Designing a minibinder against an eL8/eL30/eS12/Gadd45 domain protein

The target is a protein containing a ribosomal protein eL8/eL30/eS12/Gadd45 domain, and the sequence used here may be only one domain of it. Its binding site is mostly helical, with nonpolar side chains lying among charged ones.

Target sequence: MTKDKVLRLIGLAMKAGKVVSGEFSVEKCIKSGKAKLVIVAADASENTKKKFEDKCKFYNVPILIYSTKEDLGIALGKGLRSSMTLTEDGFKNAILKITEE

Starting binder, a 78-residue minibinder: SSEERRRLRRRGRAIYERIQRASSQAEKDDLIVEFFRVYEAYVRRLRDAFLKRAQGDVKAESLLAGLDEYAVEVFFPQ

In silico complex, binder last:
């Protein structure tokens, strides 16, 4: 059981159908306005981090560099994942609120 | 106790249903935060109860790895 509240909430959001993962799919969400919060693994390549930072800045989407590819994959019930996005403002707001505690 | 866990489970399911019917984003946001807090309270009590009964059992730690997945299945409609 992970002790990271953010990762547990991400897992809950995934079960609720409010997470998209994979670099191509996340880019598509950013461009279409569906991405509400992008999370990129801290151990993703520098090229990957820069790409998502630049795209999120351009499209005015919040972004976090957080966790690892392994832990994000585990939280989502998938293999390694360098990137993901929440697609619902409610879960984004919940993450922000639980990190203030 | 198992009674407290049952109460939290019922409360969590009720909140989840309200989320589906929420009429505003502000209401939905508040309900999602409450839902997560109820879920976390349930997971904490489940973990504590399991650890108390399995004191000193090394195998018990591996079983704890599945508690997150179990808790999620409890709170979503089947």
């Amino acid at each position: 059981m992970t002790k990271d509240k953010v990762l547990r909430l991400i897992g809950l959001a995934m079960k609720a159908g409010k997470v998209v993962s994979g670099e191509f799919s996340v880019e598509k969400c950013i461009k279409s306005g569906k991405a509400k919060l992008v999370i990129v693994a801290a151990d993703a390549s520098e090229n990957t981090k820069k790409k998502f930072e630049d795209k999120c800045k351009f499209y005015n989407v919040p972004i976090l560099i957080y966790s690892t590819k392994e832990d994000l994959g585990i939280a989502l019930g998938k293999g390694l994942r360098s990137s993901m996005t929440l697609t619902e403002d409610g879960f984004k707001n919940a993450i922000l609120k639980i990190t203030e505690e | 106790s198992s009674e407290e866990r049952r109460r939290l489970r019922r409360r969590g399911r009720a909140i989840y249903e309200r989320i589906q019917r929420a009429s505003s984003q502000a209401e939905k946001d508040d309900l999602i935060v409450e839902f997560f807090r109820v879920y976390e309270a349930y997971v904490r009590r489940l973990r504590d109860a399991f650890l108390k009964r399995a004191q000193g059992d090394v195998k018990a730690e591996s079983l704890l790895a599945g508690l997150d997945e179990y808790a999620v299945e409890v709170f979503f409609p089947q």

The site takes in the target's N-terminus, the helix from K5 to A16, the stretch from I74 to G77 and the region from E88 to I98. The binder meets it mainly with its second and third helices. Nothing here is tested at the bench: the structures and all effects on binding are computed.

Every substitution is in the binder. Each variant is built on and compared with the current lead, initially the starting design, and its substitutions are kept only if it takes over that role.

What does Q55G+E69Q do, given that neither Q55, in a loop, nor E69, in the third helix, has steady contact with the target? It brings a large predicted gain and becomes the current lead. G55 makes no steady contact, while Q69 grazes the target's I74 to G77. Elsewhere, binder K28 gains a salt bridge to target E88, and binder F36 and Y39 now pack against target R8. A neutral amide may suit the backbone near position 69 better than an acid, though the glycine could also contribute.

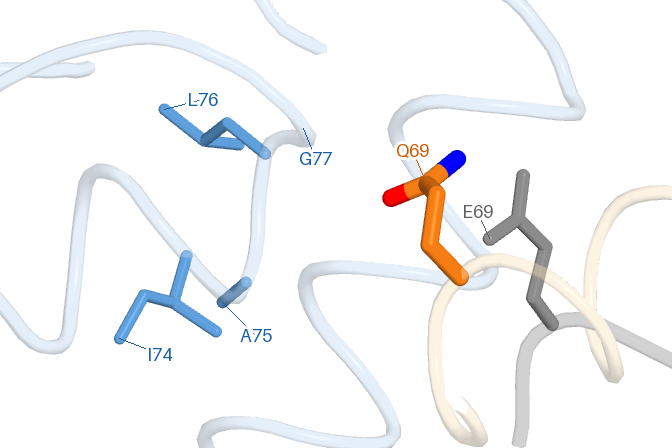
E69Q beside target I74, A75, L76 and G77, with the old side chain in gray, the new one in orange and target residues in blue. Throughout, dashed lines are the polar contacts of just the one model drawn; a bond that most other predictions lack is treated as absent in the text.

How does D29E+L64F fare, when D29 hydrogen-bonds to and packs against target N93, and L64 shares a backbone hydrogen bond with target M1? The predicted loss is large. E29 still rests on N93 but loses the hydrogen bond. F64 has no steady contact, binder V43, R47 and L67 all leave M1, and R47 ends up near the like charge of target R8. The longer acid may overshoot its partner, and the ring may unsettle the fit around M1.

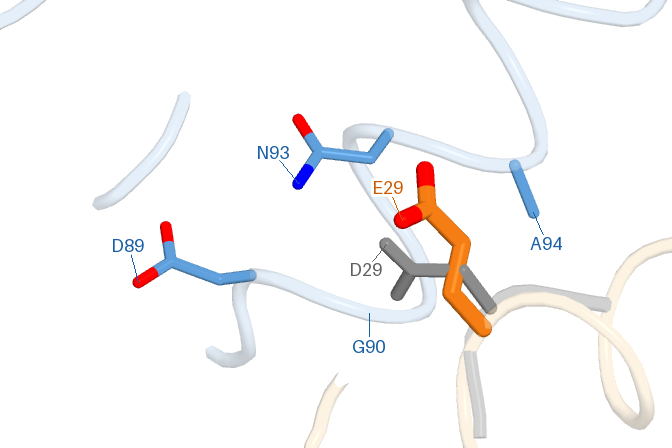
D29E with target D89, G90, N93 and A94.

F35 lies against target L12, and A65 only brushes target M1. What comes of F35L+A65R? A predicted loss, so the current lead stays. L35 still packs on L12, and R65 has just a glancing contact with target I74. Leucine may cover L12 less fully than a ring does, but the contacts change too little to explain the result.

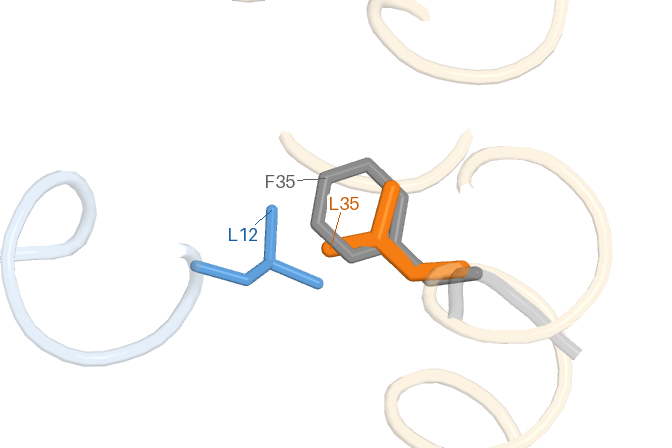
F35L with target L12.

What happens with K28Y+I32Y, which replaces the lysine paired with target E88 and the isoleucine packed on target G90 and F91? The variant suffers a large predicted loss, and the complex cannot be modelled with confidence. Tyrosine cannot supply the lysine's charge, and at position 32 it may be too bulky for the close approach that a target glycine allows. Either could be responsible.

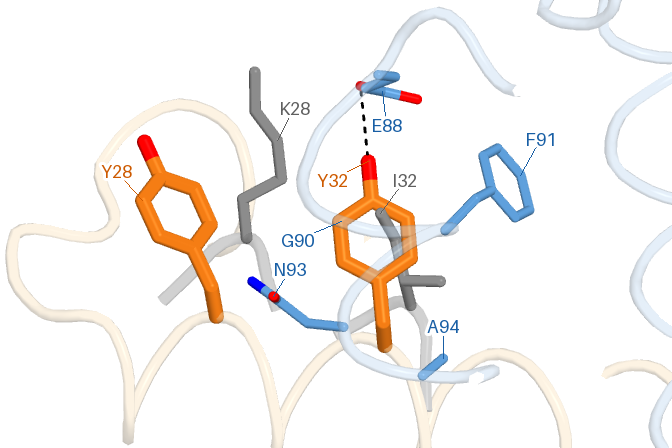
K28Y+I32Y with target E88, G90, F91, N93 and A94.

In the current lead, R37 forms a salt bridge with target E101, and L64 bonds to target M1 through its backbone. Where does R37E+L64A leave the design? Well behind, with a large predicted loss. E37 has no steady contact and A64 only skims M1. Binder Y39 and V43 also come away from target R8, and binder E73 stops packing on target K15. Charge reversal removes a favorable pair, while alanine may give the loop too little bulk to hold its shape.

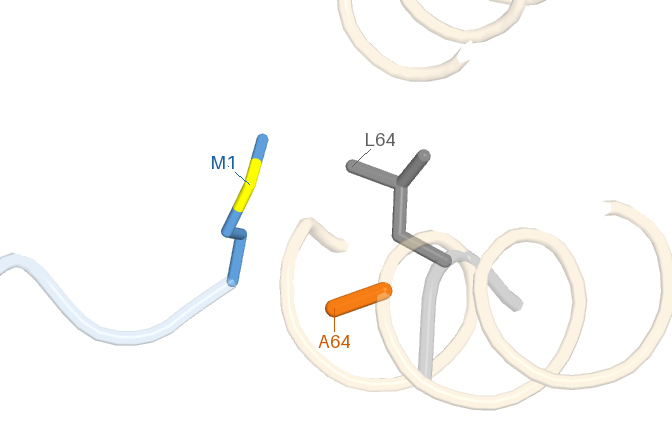
L64A with target M1, the old binder superimposed on the new pose.

F36 sits among the target's K5, R8, L9, L12 and I98, and Q69 lightly touches its I74 to G77. What is the effect of F36W+Q69E? A large loss is predicted, with no reliable placement of the binder. Tryptophan may not fit a space so closely surrounded. However, Q69E also undoes part of the earlier gaining pair, so the larger ring cannot be blamed alone.

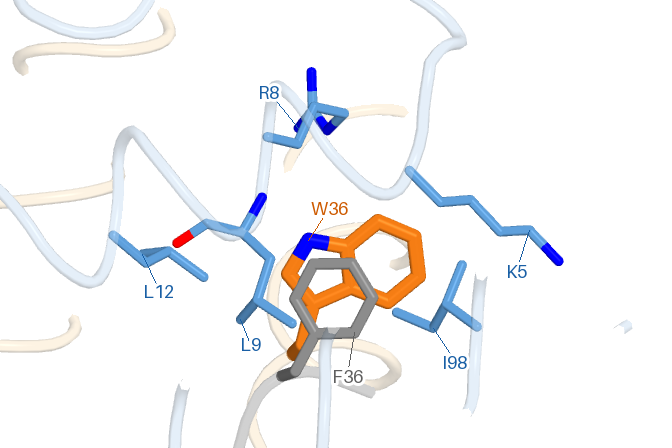
F36W with target K5, R8, L9, L12 and I98.

V43 packs on target M1 and R8, while D68 packs on M1, hydrogen-bonds to the backbone of target T2 and forms a salt bridge with R8. How does V43A+D68E compare? It gives a large predicted loss. A43 reaches only M1. E68 keeps its contacts with M1 and T2 but merely packs against R8, with no salt bridge. Binder Y39 loses R8 too, and binder V72 loses target L12. Keeping the charge is apparently not enough when the side chains around R8 change length.

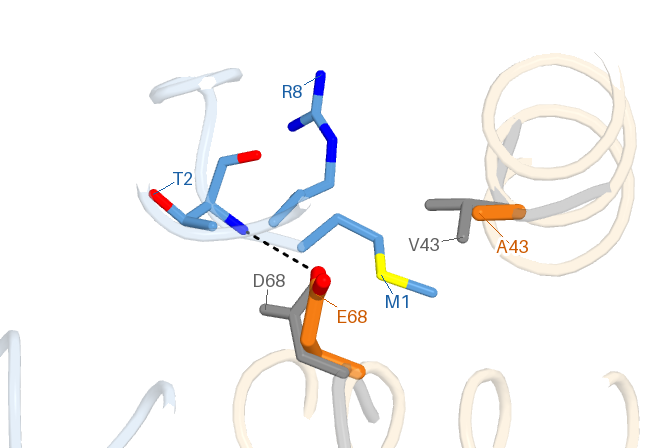
V43A+D68E with target M1, T2 and R8.

What about Y16F+E40Q, where Y16, in the first helix, just reaches target A16, and E40 packs and forms a salt bridge with target R8? The result is a large predicted loss, and the binding arrangement is uncertain. Neutralizing E40 may weaken attraction to this basic helix, or the missing tyrosine hydroxyl may matter within the binder. Without a dependable structure, both remain guesses.

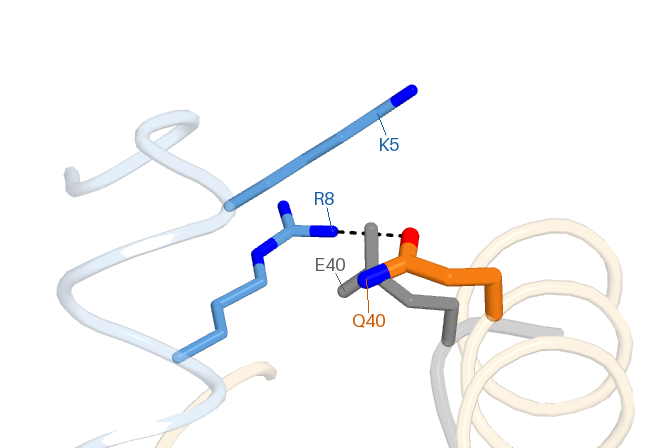
E40Q with target K5 and R8.

V72 packs on target L12 and K15, and E73 packs against K15 and pairs with its charge. What follows from V72L+E73R? A predicted gain, making this variant the current lead. L72 now packs on target G11 and L12, while R73 has little contact with K15. The E73 salt bridge is gone, as are binder E40's bridge to target R8 and binder V43's packing on target M1. Leucine plausibly reaches into the room left by the glycine, and that fit may outweigh the lost charge pairs.

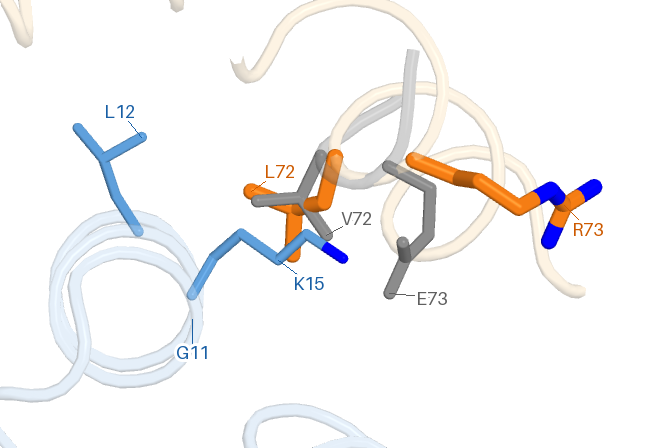
V72L+E73R with target G11, L12 and K15.

Y39 rests on target R8 and L12, and D68 engages target M1, T2 and R8. How does the design respond to Y39F+D68N? With a large predicted loss. F39 retains only L12, and N68 is left with a faint contact to R8. Binder L64 and L67 let go of M1, and binder Q69 loses a hydrogen bond to the backbone of target A75, although binder E40 regains its bridge to R8. The charge on D68 may help hold this whole region in place.

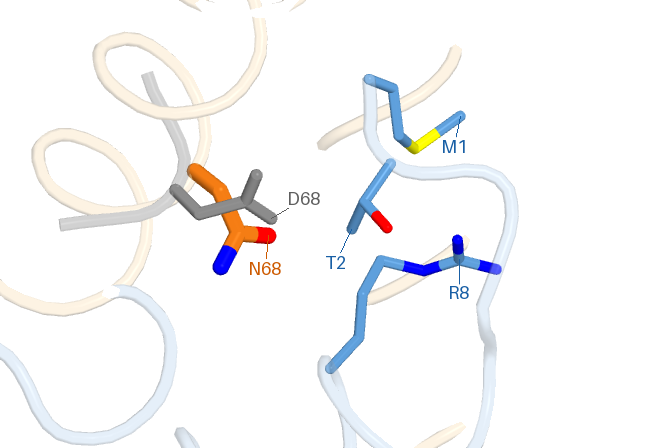
D68N with target M1, T2 and R8.

What does F36L+D68N yield, changing the ring that spans target K5, R8, L9, L12 and I98 along with that same aspartate? Again the predicted loss is large, this time without a trustworthy model of the complex. Leucine may underfill the nonpolar patch. Since D68N also appears in the preceding loss, the cost of F36L itself is unknown.

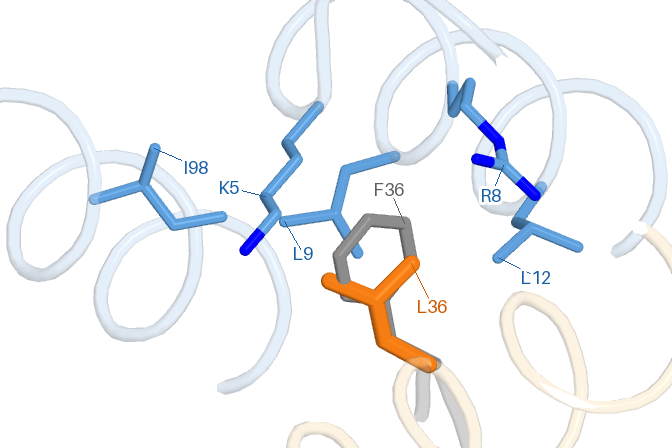
F36L with target K5, R8, L9, L12 and I98.

Y39F+V74L alters the tyrosine on target R8 and L12 and a valine with no steady target contact. How does it fare? Predicted binding is essentially unchanged, and the current lead is retained. F39 packs on both R8 and L12, L74 makes no steady contact, and binder D68 stops packing on target M1. The ring seems sufficient without its hydroxyl, which points to D68N as the likelier cause of the loss with Y39F+D68N.

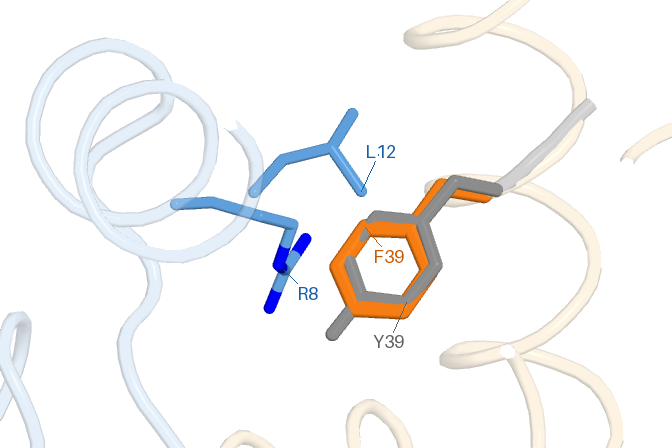
Y39F with target R8 and L12.

With D29 hydrogen-bonded to target N93 and R47 packed on target M1, what does D29A+R47K produce? It produces a large predicted loss. A29 touches target N93 and K97, but its side chain cannot hydrogen-bond. K47 leaves M1 and lies near the positive charge of target R8, while binder L64 and L67 also lose M1. New contacts from binder Q25 to target D89 and G90 evidently do not compensate. As with D29E+L64F, both ends of the interface are disturbed, so the cause cannot be narrowed to one.

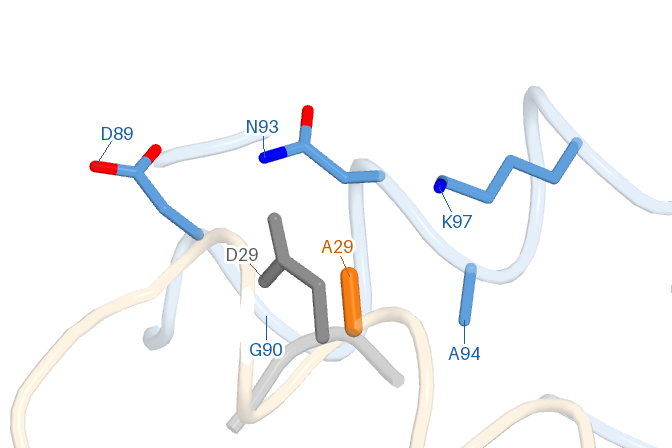
D29A with target D89, G90, N93, A94 and K97.

G55 has no steady target contact, and L72 lies on target G11 and L12. What is the outcome of G55S+L72V? The model predicts a loss. S55 makes no steady contact either, and V72 returns to target L12 and K15, giving up G11. Binder E40 and V43 recover their contacts with target R8 and M1, respectively, without rescuing the variant. This supports a role for leucine in the earlier gain, though serine might also alter the loop.

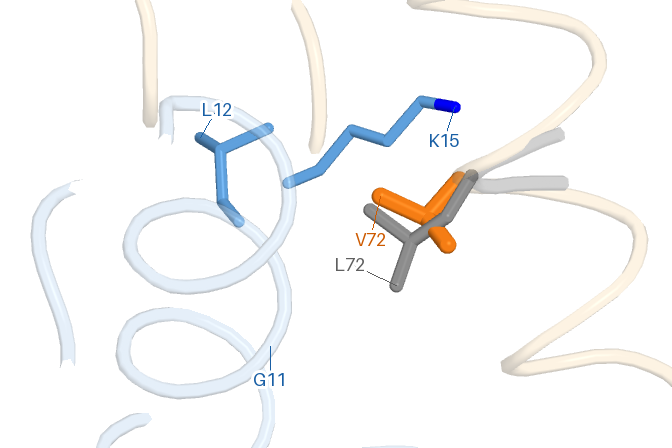
L72V with target G11, L12 and K15.

How does Q25P+L72I perform, when Q25 only grazes target D89, G90 and N93, and L72 covers target G11 and L12? It shows a large predicted loss. P25 has no steady contact, and I72 packs on G11 and target K15 but misses L12. Like valine, isoleucine branches close to the backbone, which may keep it from covering G11 and L12 together. Proline could separately disturb the second helix.

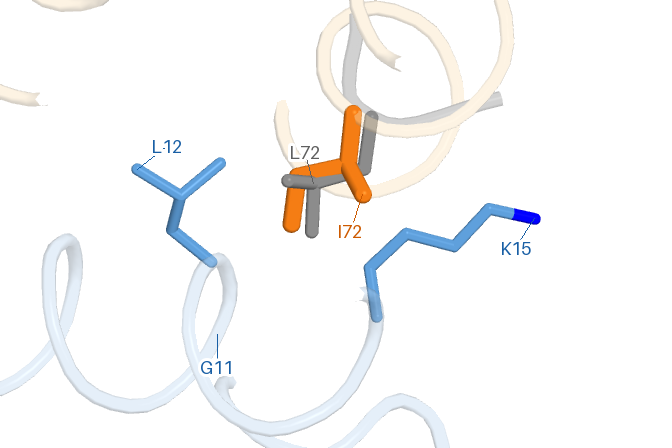
L72I with target G11, L12 and K15.

What results from Q25D+L64V, which changes that lightly engaged glutamine and the leucine whose backbone bonds to target M1? There is no appreciable predicted gain or loss, and neither substitution is adopted. D25 has no steady contact, V64 preserves the backbone hydrogen bond, and binder V43 packs on M1 again. Position 64 may need a medium-sized aliphatic side chain to support the loop, since leucine and valine keep the bond while phenylalanine and alanine do not.

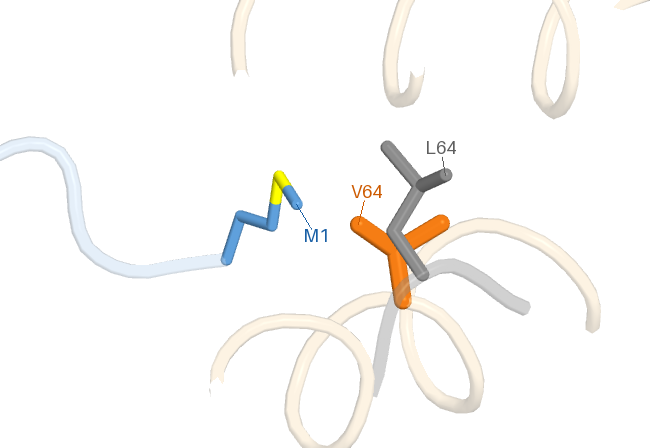
L64V with target M1.

I32 packs on target G90 and F91, and F76 on target L12, K15 and A16. What does I32T+F76A do? The predicted loss is large, and the binder has no well-defined position on the target. Threonine puts a hydroxyl into a nonpolar contact, and alanine removes a whole ring from another. Lost hydrophobic packing is the likely reason, but the share of each is unresolved.

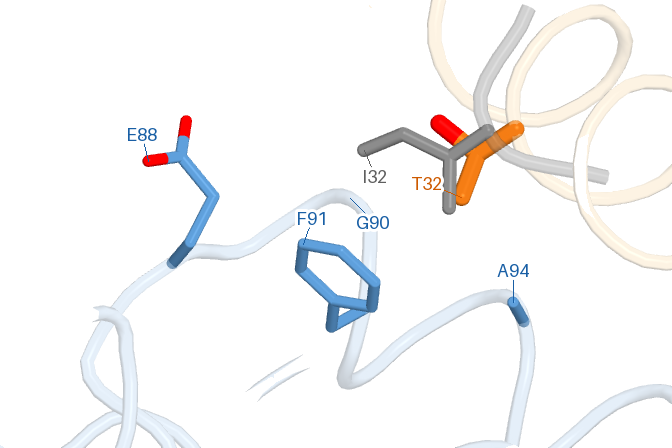
I32T with target E88, G90, F91 and A94.

The best design overall carries Q55G+E69Q+V72L+E73R. It shows a large predicted gain over the start, and its interface is modelled with confidence.

Final sequence: SSEERRRLRRRGRAIYERIQRASSQAEKDDLIVEFFRVYEAYVRRLRDAFLKRAGGDVKAESLLAGLDQYALRVFFPQ

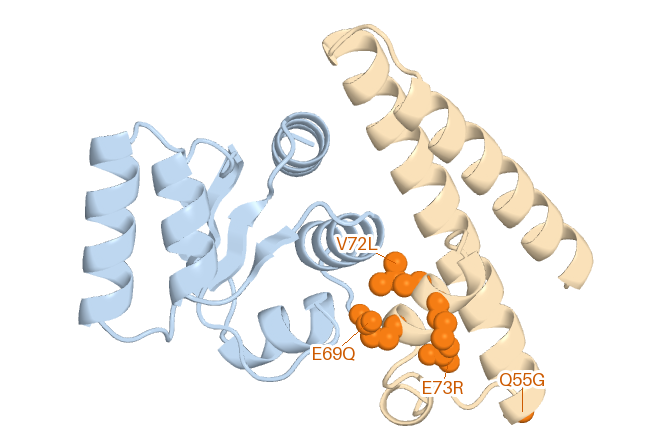
The whole final complex, with the target in pale blue, the binder in pale orange and the side chains that differ from the start as orange spheres.

The predictions favor a nonpolar core around target L12, formed by the binder's F35, F36, Y39, L72 and F76. F36 also reaches target L9 and I98, position 39 accepts either tyrosine or phenylalanine, and leucine at 72 covers target G11 and L12 together. Nearby, binder I32 supplies aliphatic packing on target G90 and F91.

Around that core, the favored design has a lysine at 28 for target E88, a short acid at 29 for target N93, and an aspartate at 68 for target R8 and the T2 backbone. Its neutral Q69 hydrogen-bonds to the backbone of target I74 and A75. Target M1 is held by binder R47, L67 and D68 and by the backbone at 64, where leucine or valine serves.

The predictions argue against resizing positions 32 and 36, stripping the ring from 76, lengthening or neutralizing D68, putting valine or isoleucine at 72, and loosening the hold on target M1. Because substitutions come in pairs, these are inferences about individual positions. Salt bridges alone are a poor guide here, since a variant that gives up those of binder E40 and E73 still makes a predicted gain.